# Mutating a minibinder against a halobacterial universal stress protein

The target is a UspA-related nucleotide-binding protein from Halobacteria, possibly a single domain of it.

Target sequence: MEIWTKQIIVPVDSSEQSTKALTYAVEEEPDAELTLIHAYGLDAHAGRGAVVQPTSEAIDASEEQAKEVLAAAQDVAVDAGHDGTIETVAEVGDPEKVITAHAEDVDAVYIGSHGRKGTARVLLGSVAEKVVRRAPVPVTVVK

Starting 72-residue minibinder: QKRKAYVYKENFPEDDDEPDPNYRPYAWVLEFEKGGYSIPIYFPKYSRDEVLAQARKILPPDAYEIEVEDRR

Backbone model:
């Protein structure tokens, strides 16, 4: 049976759903090597129907906001009792592509969903649906 | 008394606008009860038998009874 340190990914975006997934993942794998991923966009569509290239100030602001999301997520993991390593990744791109690319190097993904009250079934959001269809490793969906 | 766990094949609807020739329109799922909630684990690149092997590793055999079914 395995005695190796498990590597896991939790995508985060400050939503309640991503926080629940992160808390669940830490409770299940408190000693794992944890990678927190935040995929974000740059505001390249600020004009009225025209694509406007972002300024260096806009790029820096987007990176700072991504770091704040990841810092808050790291605090959640620590508060939930995570004892393993925590790495953070902020990356520009489509969330499902960023997540699935990084998943090639880990053992499992934990991702949040849109839960419905009064149902046993997990209702997938668009990012989660694409991840569960494409990831090269098991994906746990947490509501 | 053992809790229930299910292994089933879930088909995905054809509303994906991005074609991928290696993409499968389904995944095998291990779904089990924990803490009063149902938890699905999706195995997008696994066969049914590989998922069953994983389920036996993941779930304590004294706590869970695994049932294979066809759910939609």
């Amino acid at each position: 049976m395995e005695i190796w340190t498990k590597q896991i990914i939790v995508p985060v975006d400050s939503s309640e759903q991503s926080t629940k997934a992160l808390t669940y993942a830490v409770e299940e794998e408190p000693d794992a090597e944890l990678t927190l991923i935040h995929a974000y966009g740059l505001d390249a569509h600020a004009g009225r129907g025209a694509v406007v290239q972002p300024t260096s100030e806009a790029i820096d602001a987007s990176e700072e906001q991504a770091k704040e999301v990841l810092a808050a997520a790291q605090d959640v993991a620590v508060d939930a009792g995570h004892d393993g390593t925590i790495e953070t990744v902020a990356e520009v791109g489509d969330p499902e592509k960023v997540i699935t690319a990084h998943a090639e190097d880990v053992d499992a993904v934990y991702i949040g969903s849109h839960g419905r009250k009064g149902t046993a079934r997990v209702l997938l959001g668009s990012v989660a649906e694409k991840v569960v269809r494409r990831a090269p490793v098991p994906v746990t969906v947490v509501k | 008394q053992k809790r229930k766990a299910y292994v089933y094949k879930e088909n995905f609807p054809e509303d994906d606008d991005e074609p991928d020739p290696n993409y499968r329109p389904y995944a095998w799922v291990l779904e089990f009860e924990k803490g009063g909630y149902s938890i699905p684990i999706y195995f997008p690149k696994y066969s049914r038998d590989e998922v069953l092997a994983q389920a036996r590793k993941i779930l304590p055999p004294d706590a869970y009874e695994i049932e294979v079914e066809d759910r939609r």

All structures and binding effects here are computed, and none has been tested by experiment.

The binder's third strand pairs with a target strand, Pro40 and Tyr42 making backbone hydrogen bonds to target Val141 and Val139. Binder Ile39 rests on target Tyr24, and Ile41, Phe43, Lys45 and Tyr46 cover the target between Pro136 and Thr140. Binder Phe12, Tyr23 and Pro44 gather around target Arg133, while Glu18 and Lys34 form salt bridges with target Lys97 and Glu28.

Each candidate mutates the baseline, the best binder so far, and is compared with it. The baseline changes only where stated.

## Candidate 1

With tyrosine 42 to glutamate and phenylalanine 43 to leucine introduced, predicted affinity falls sharply. The new complex has no reliable pose. In the baseline, these strand residues cover target Val132, Val141 and Pro138, a nonpolar surface that probably suits a charged glutamate poorly.

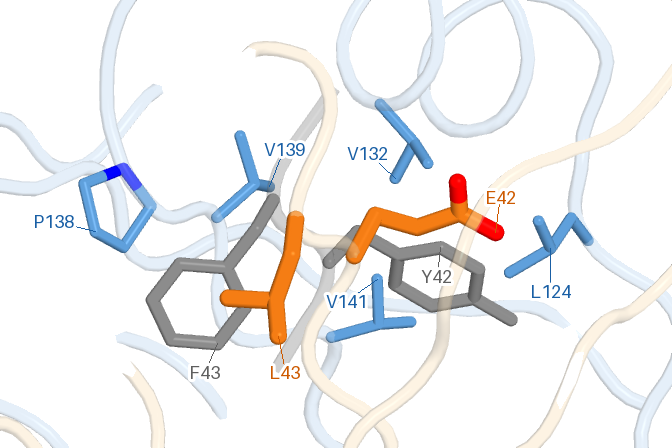
Tyrosine 42 to glutamate and phenylalanine 43 to leucine near target Val132, Pro138 and Val141, with old side chains gray, new ones orange and target residues blue. These views use one predicted model apiece and draw its polar contacts as dashes; some don't hold up in repeat predictions, and the text doesn't count them.

## Candidate 2

With tyrosine 42 to leucine and proline 44 to isoleucine, predicted binding comes out far weaker than for the baseline. Again the binder cannot be placed with confidence. Both original residues touch target Val132, and loop residue Pro44 also meets target Arg133 and Ala135. Staying hydrophobic is apparently not enough for this pair.

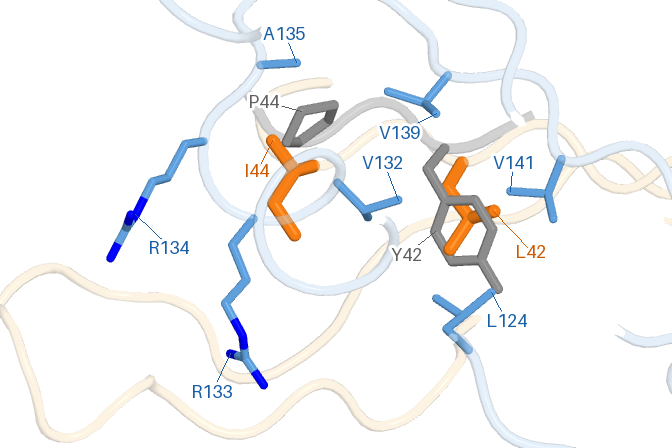
Tyrosine 42 to leucine and proline 44 to isoleucine near target Val132, Arg133 and Val141.

## Candidate 3

Where glutamate 18 to isoleucine and proline 44 to valine are made, modeled affinity is preserved. Loop position 18 gives up its bonds to target Lys97 and Arg134, but also escapes the like charge of target Glu96, so the effects may cancel. Val44 keeps only target Arg133, and binder Tyr37 picks up target Lys143.

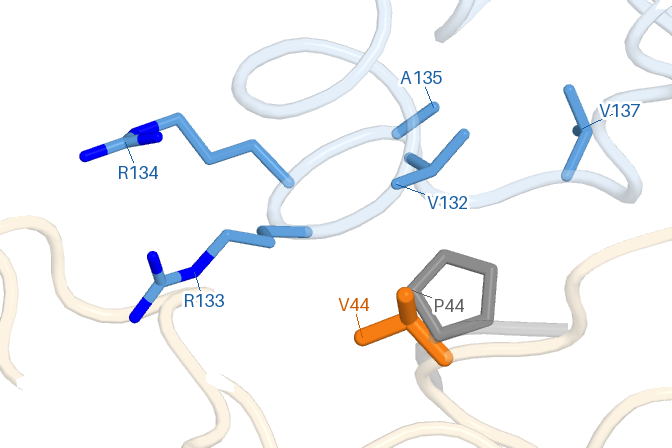
Proline 44 to valine beside target Val132, Arg133 and Ala135.

## Candidate 4

Pairing glutamate 18 to phenylalanine with tyrosine 23 to glutamate is predicted to be a wash. Phe18 finds no lasting partner. Loop position 23 trades packing and a hydrogen bond with target Arg133 for a salt bridge to target Arg134, plausibly an even exchange.

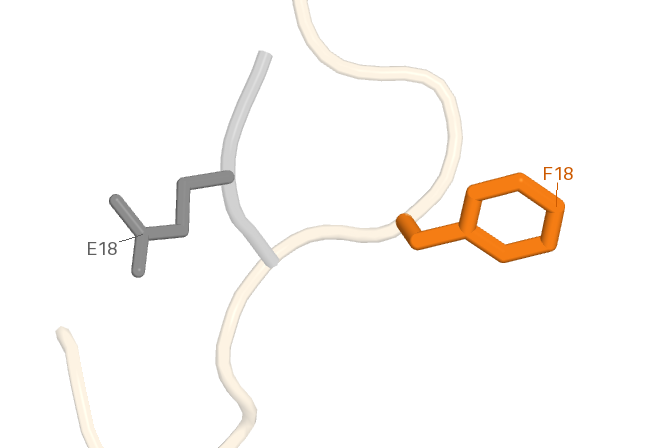
Glutamate 18 to phenylalanine, with the old binder overlaid on the new pose and no target residue near enough to draw.

## Candidate 5

When introduced into this binder, glutamate 18 to leucine and lysine 34 to methionine have little effect on computed binding. Leu18 lies against target Arg134, and Met34, on the second strand, leaves target Glu28 for Tyr24. Binder Asp15 settles against target Arg133, while Pro44 shifts toward target Val137. Nonpolar contact may make up for the lost salt bridges.

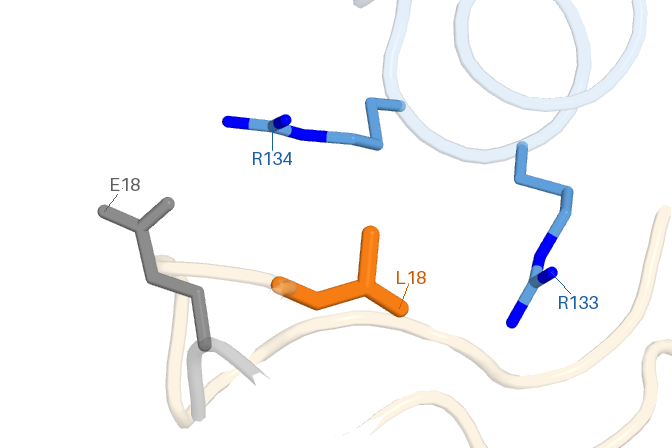
Glutamate 18 to leucine near target Arg133 and Arg134, with the old binder overlaid on the new pose.

## Candidate 6

With tyrosine 37 to alanine and isoleucine 41 to arginine introduced, predicted affinity drops. Position 37 has no stable contact before or after. Arg41 keeps isoleucine's partners, target Pro138 and Thr140, and adds a hydrogen bond to the threonine, but binder Pro44 loses target Val132. A long, charged side chain may fit this strand site less well than a compact, branched one.

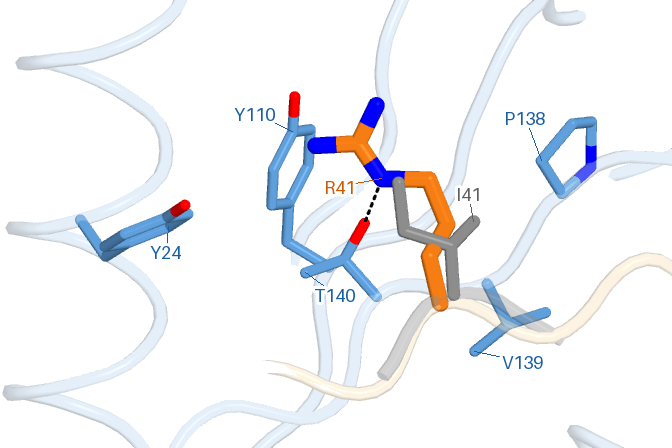
Isoleucine 41 to arginine over target Pro138 and Thr140.

## Candidate 7

With aspartate 15 to histidine and tyrosine 42 to glutamate, modeled binding comes out much weaker than for the baseline. No dependable pose emerges. Loop residue Asp15 only grazes target Arg133, so suspicion falls on Glu42, which is shared with candidate 1 and removes the ring covering the target's valines.

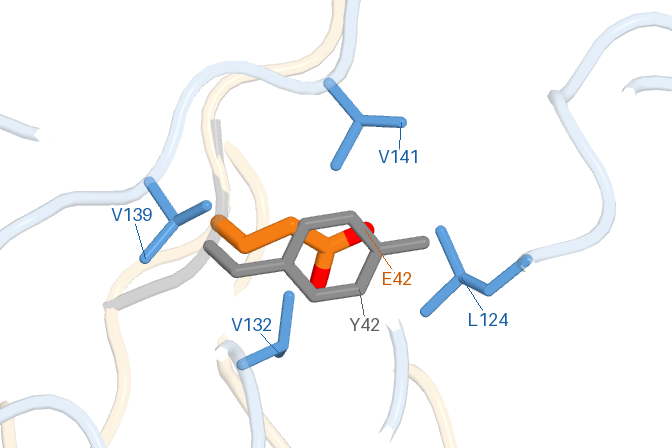
Tyrosine 42 to glutamate near target Leu124, Val132 and Val141.

## Candidate 8

Where aspartate 17 to glutamate and tyrosine 23 to valine are made, predicted affinity climbs. Val23 gives up the hydrogen bond to target Arg133 but lies against both Arg133 and Arg134, whose long side chains offer nonpolar surface. Loop position 17 makes no consistent contact in either form, and binder Glu18 moves away from target Glu96 and Lys97. Neither mutation can be credited alone, and both enter the new baseline.

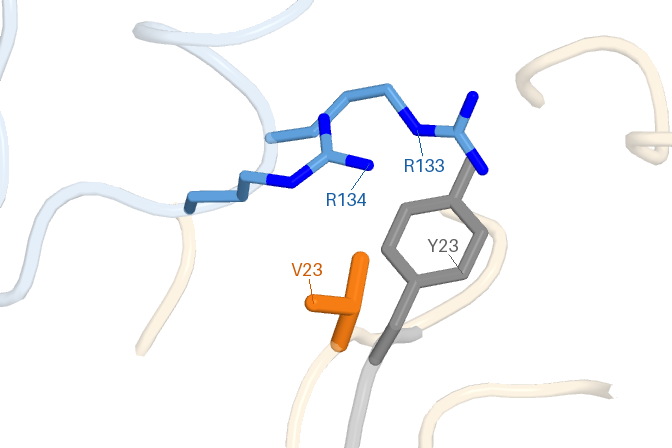
Tyrosine 23 to valine beside target Arg133 and Arg134.

## Candidate 9

Combining valine 23 to tyrosine with arginine 71 to glutamate is likely a wash for predicted binding. The restored tyrosine touches target Arg134 but not Arg133. Glu71 removes a positive charge near target Arg121 without gaining a partner. Either that relief offsets a loss, or valine has little advantage at position 23.

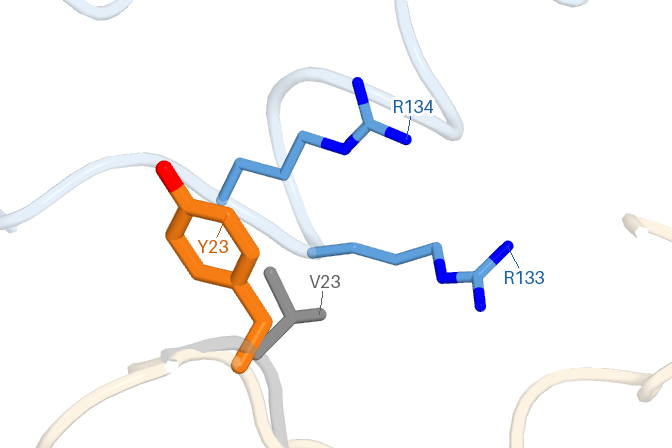
Valine 23 to tyrosine beside target Arg133 and Arg134.

## Candidate 10

When introduced into this binder, aspartate 15 to lysine and tyrosine 42 to serine impair computed binding. Lys15 forfeits the salt bridge that aspartate now makes with target Arg133. Ser42 keeps the strand pairing and hydrogen bonds to the backbone of target Val132, but no longer reaches target Val141. Either loss could explain the decline.

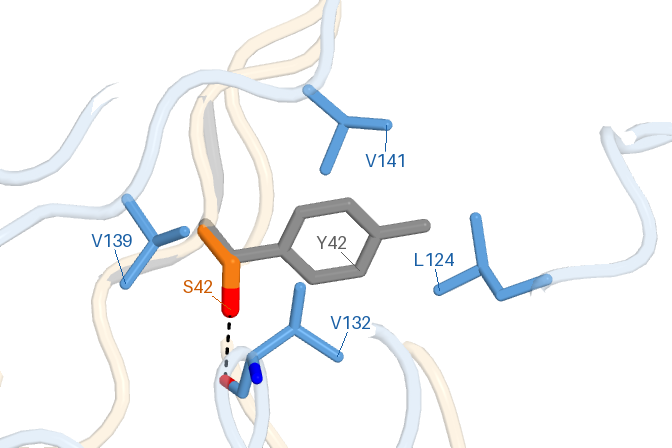
Tyrosine 42 to serine near target Val132, Val139 and Val141.

## Candidate 11

With lysine 34 to glutamate and isoleucine 41 to leucine introduced, modeled affinity falls steeply. Glu34 hydrogen bonds to target Tyr24, but faces the like charge of target Glu28 where lysine makes a salt bridge. Leu41 extends isoleucine's contact with target Thr140 to Pro138 and Val139. Repulsion is the more obvious suspect, though leucine's different shape may also cost something.

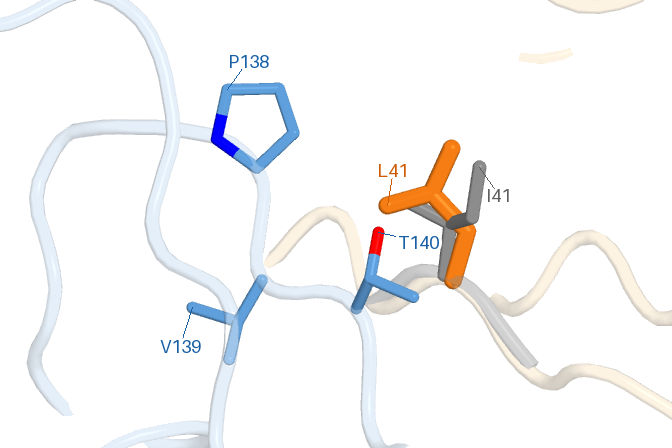
Isoleucine 41 to leucine over target Pro138, Val139 and Thr140.

## Candidate 12

With phenylalanine 12 to aspartate and glutamate 31 to valine, predicted binding comes out weaker than for the baseline. Loop residue Asp12 gains a salt bridge to target Arg133 but abandons target Val132. Position 31, on the second strand, loses only a glancing contact with target Ala120. The ring's nonpolar coverage seems worth more than the added charge pair.

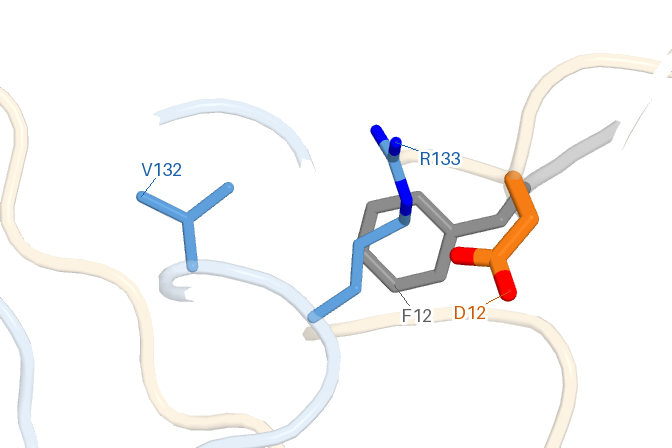
Phenylalanine 12 to aspartate beside target Val132 and Arg133.

## Candidate 13

Where phenylalanine 32 to aspartate and isoleucine 39 to phenylalanine are made, computed affinity drops a long way. Position 32 loses its faint contact with target Tyr24, while Phe39 spreads from that tyrosine to target Val141, Val142 and Lys143. Binder Asp15 gains a salt bridge to target Arg134, and Lys34 loses its own to target Glu28. The bulkier ring may crowd the interface, or Asp32 may unsettle the binder's second strand.

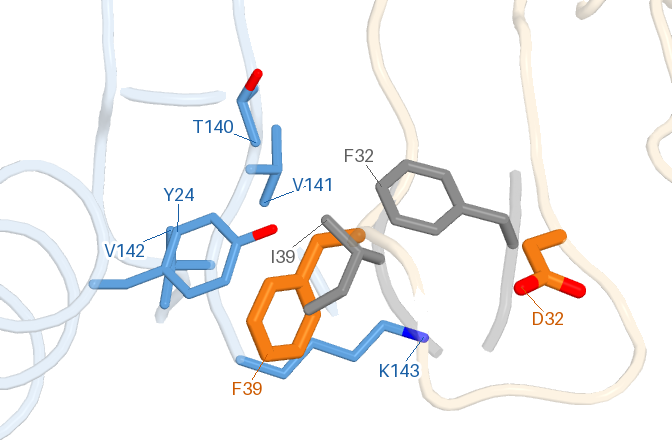
Isoleucine 39 to phenylalanine and phenylalanine 32 to aspartate near target Tyr24, Val142 and Lys143.

## Candidate 14

Proline 13 to tryptophan with isoleucine 39 to methionine is a predicted setback. Loop residue Trp13 loses proline's light contacts with target Glu129 and Arg133. Met39 keeps target Tyr24 and adds Val142, so the contacts do not clearly explain the result.

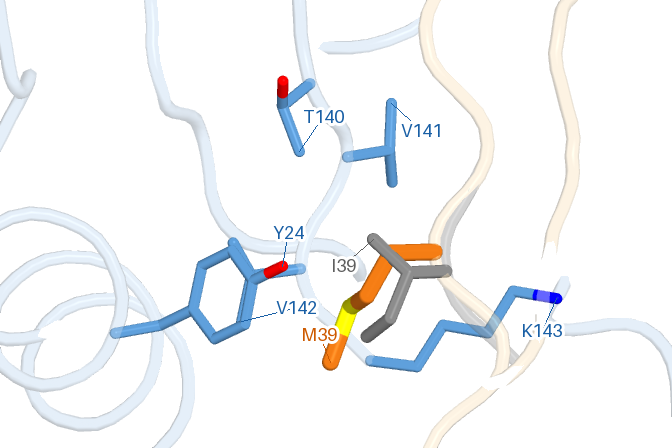
Isoleucine 39 to methionine near target Tyr24 and Val142.

## Candidate 15

When introduced into this binder, glutamate 31 to phenylalanine and phenylalanine 43 to valine leave modeled binding about unchanged. Phe31 settles on target Ala120 and Val122, and binder Arg24 gains hydrogen bonds to target Val132 and Arg133. Meanwhile Val43 hardly reaches target Pro138, binder Tyr46 leaves it, and Pro44 loses target Val132 and Ala135. The gains and losses appear to balance.

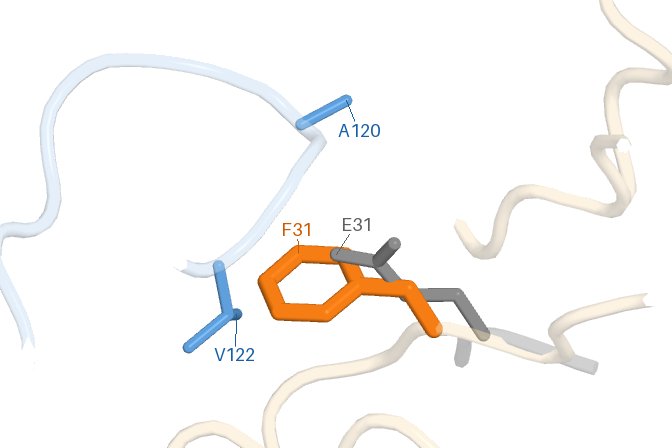
Glutamate 31 to phenylalanine beside target Ala120 and Val122.

## Candidate 16

With valine 23 to alanine and isoleucine 41 to arginine introduced, predicted affinity falls markedly. The small Ala23 only skims target Arg133 and Arg134. Arg41 again touches target Pro138 and hydrogen bonds to Thr140. Its presence in candidate 6 as well suggests that this bond is a poor substitute for isoleucine's fit.

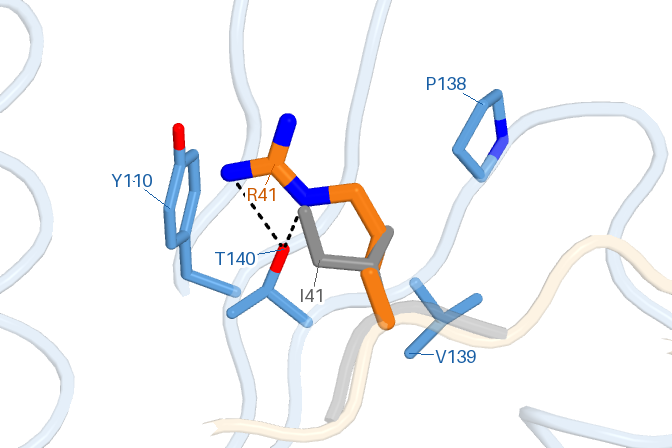
Isoleucine 41 to arginine near target Tyr110, Pro138 and Thr140.

## Candidate 17

With isoleucine 39 to valine and proline 40 to glutamate, predicted binding comes out far stronger than for the baseline. The smaller Val39 still rests on target Tyr24. Glu40 gives up proline's packing against target Val122 and Val141, keeps the backbone bond to Val141, and forms a salt bridge with target Lys143. Replacing proline also supplies a backbone NH, which may suit strand pairing.

Binder Pro13, Asp15 and Tyr37 gain contacts with target Arg133, Arg134 and Lys20, respectively, while Val23 and Pro44 lose some of theirs. The two mutations cannot be separated, and both enter the baseline.

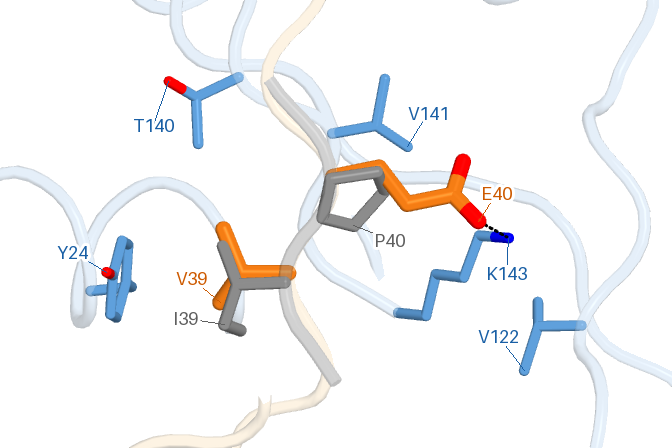
Proline 40 to glutamate and isoleucine 39 to valine near target Tyr24, Val141 and Lys143.

## The final design and what the target favors

Candidate 17 is the best overall, with a confidently modeled interface and far stronger predicted binding than the start. It carries aspartate 17 to glutamate, tyrosine 23 to valine, isoleucine 39 to valine and proline 40 to glutamate.

Final sequence: QKRKAYVYKENFPEDDEEPDPNVRPYAWVLEFEKGGYSVEIYFPKYSRDEVLAQARKILPPDAYEIEVEDRR

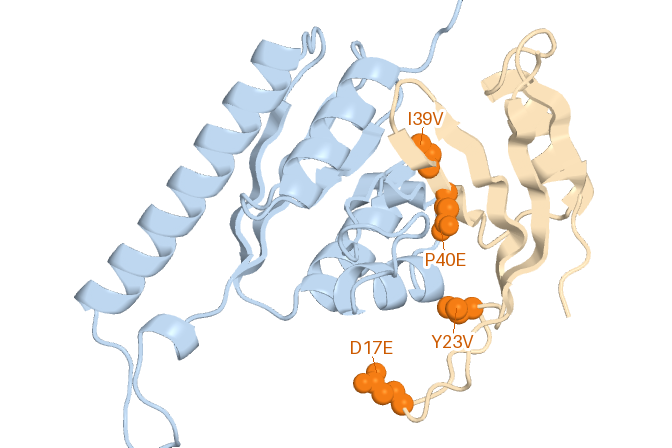
The final complex, with the target pale blue, the binder pale orange and side chains that differ from the start as orange spheres.

The predictions favor a paired strand, with binder Ser38, Glu40 and Tyr42 hydrogen bonding to the backbone of target Lys143, Val141 and Val139. Along it, they favor a small branched residue at 39 against target Tyr24, an acid at 40 facing target Lys143, isoleucine at 41 over target Thr140, and tyrosine at 42 across target Val132 and Val141. Binder Tyr37 lies against the target helix from Lys20 to Glu27, and residues 43 to 46 cover target Pro136 to Pro138.

Beside the strand, the models favor Phe12's ring on target Val132 and Arg133, and acids at binder positions 15 and 17 facing the target's Arg133 and Arg134 patch. Binder Lys34 complements target Glu28, though methionine is tolerated, and positions 18 and 23 accept varied side chains.

Because every mutation comes paired with another, the warnings are inferences. The predictions argue against replacing binder Tyr42 or Ile41, placing a longer or bulkier residue at 39, trading Phe12 for a charge, or setting an acid opposite target Glu28. Extra contacts alone do not reliably improve predicted binding.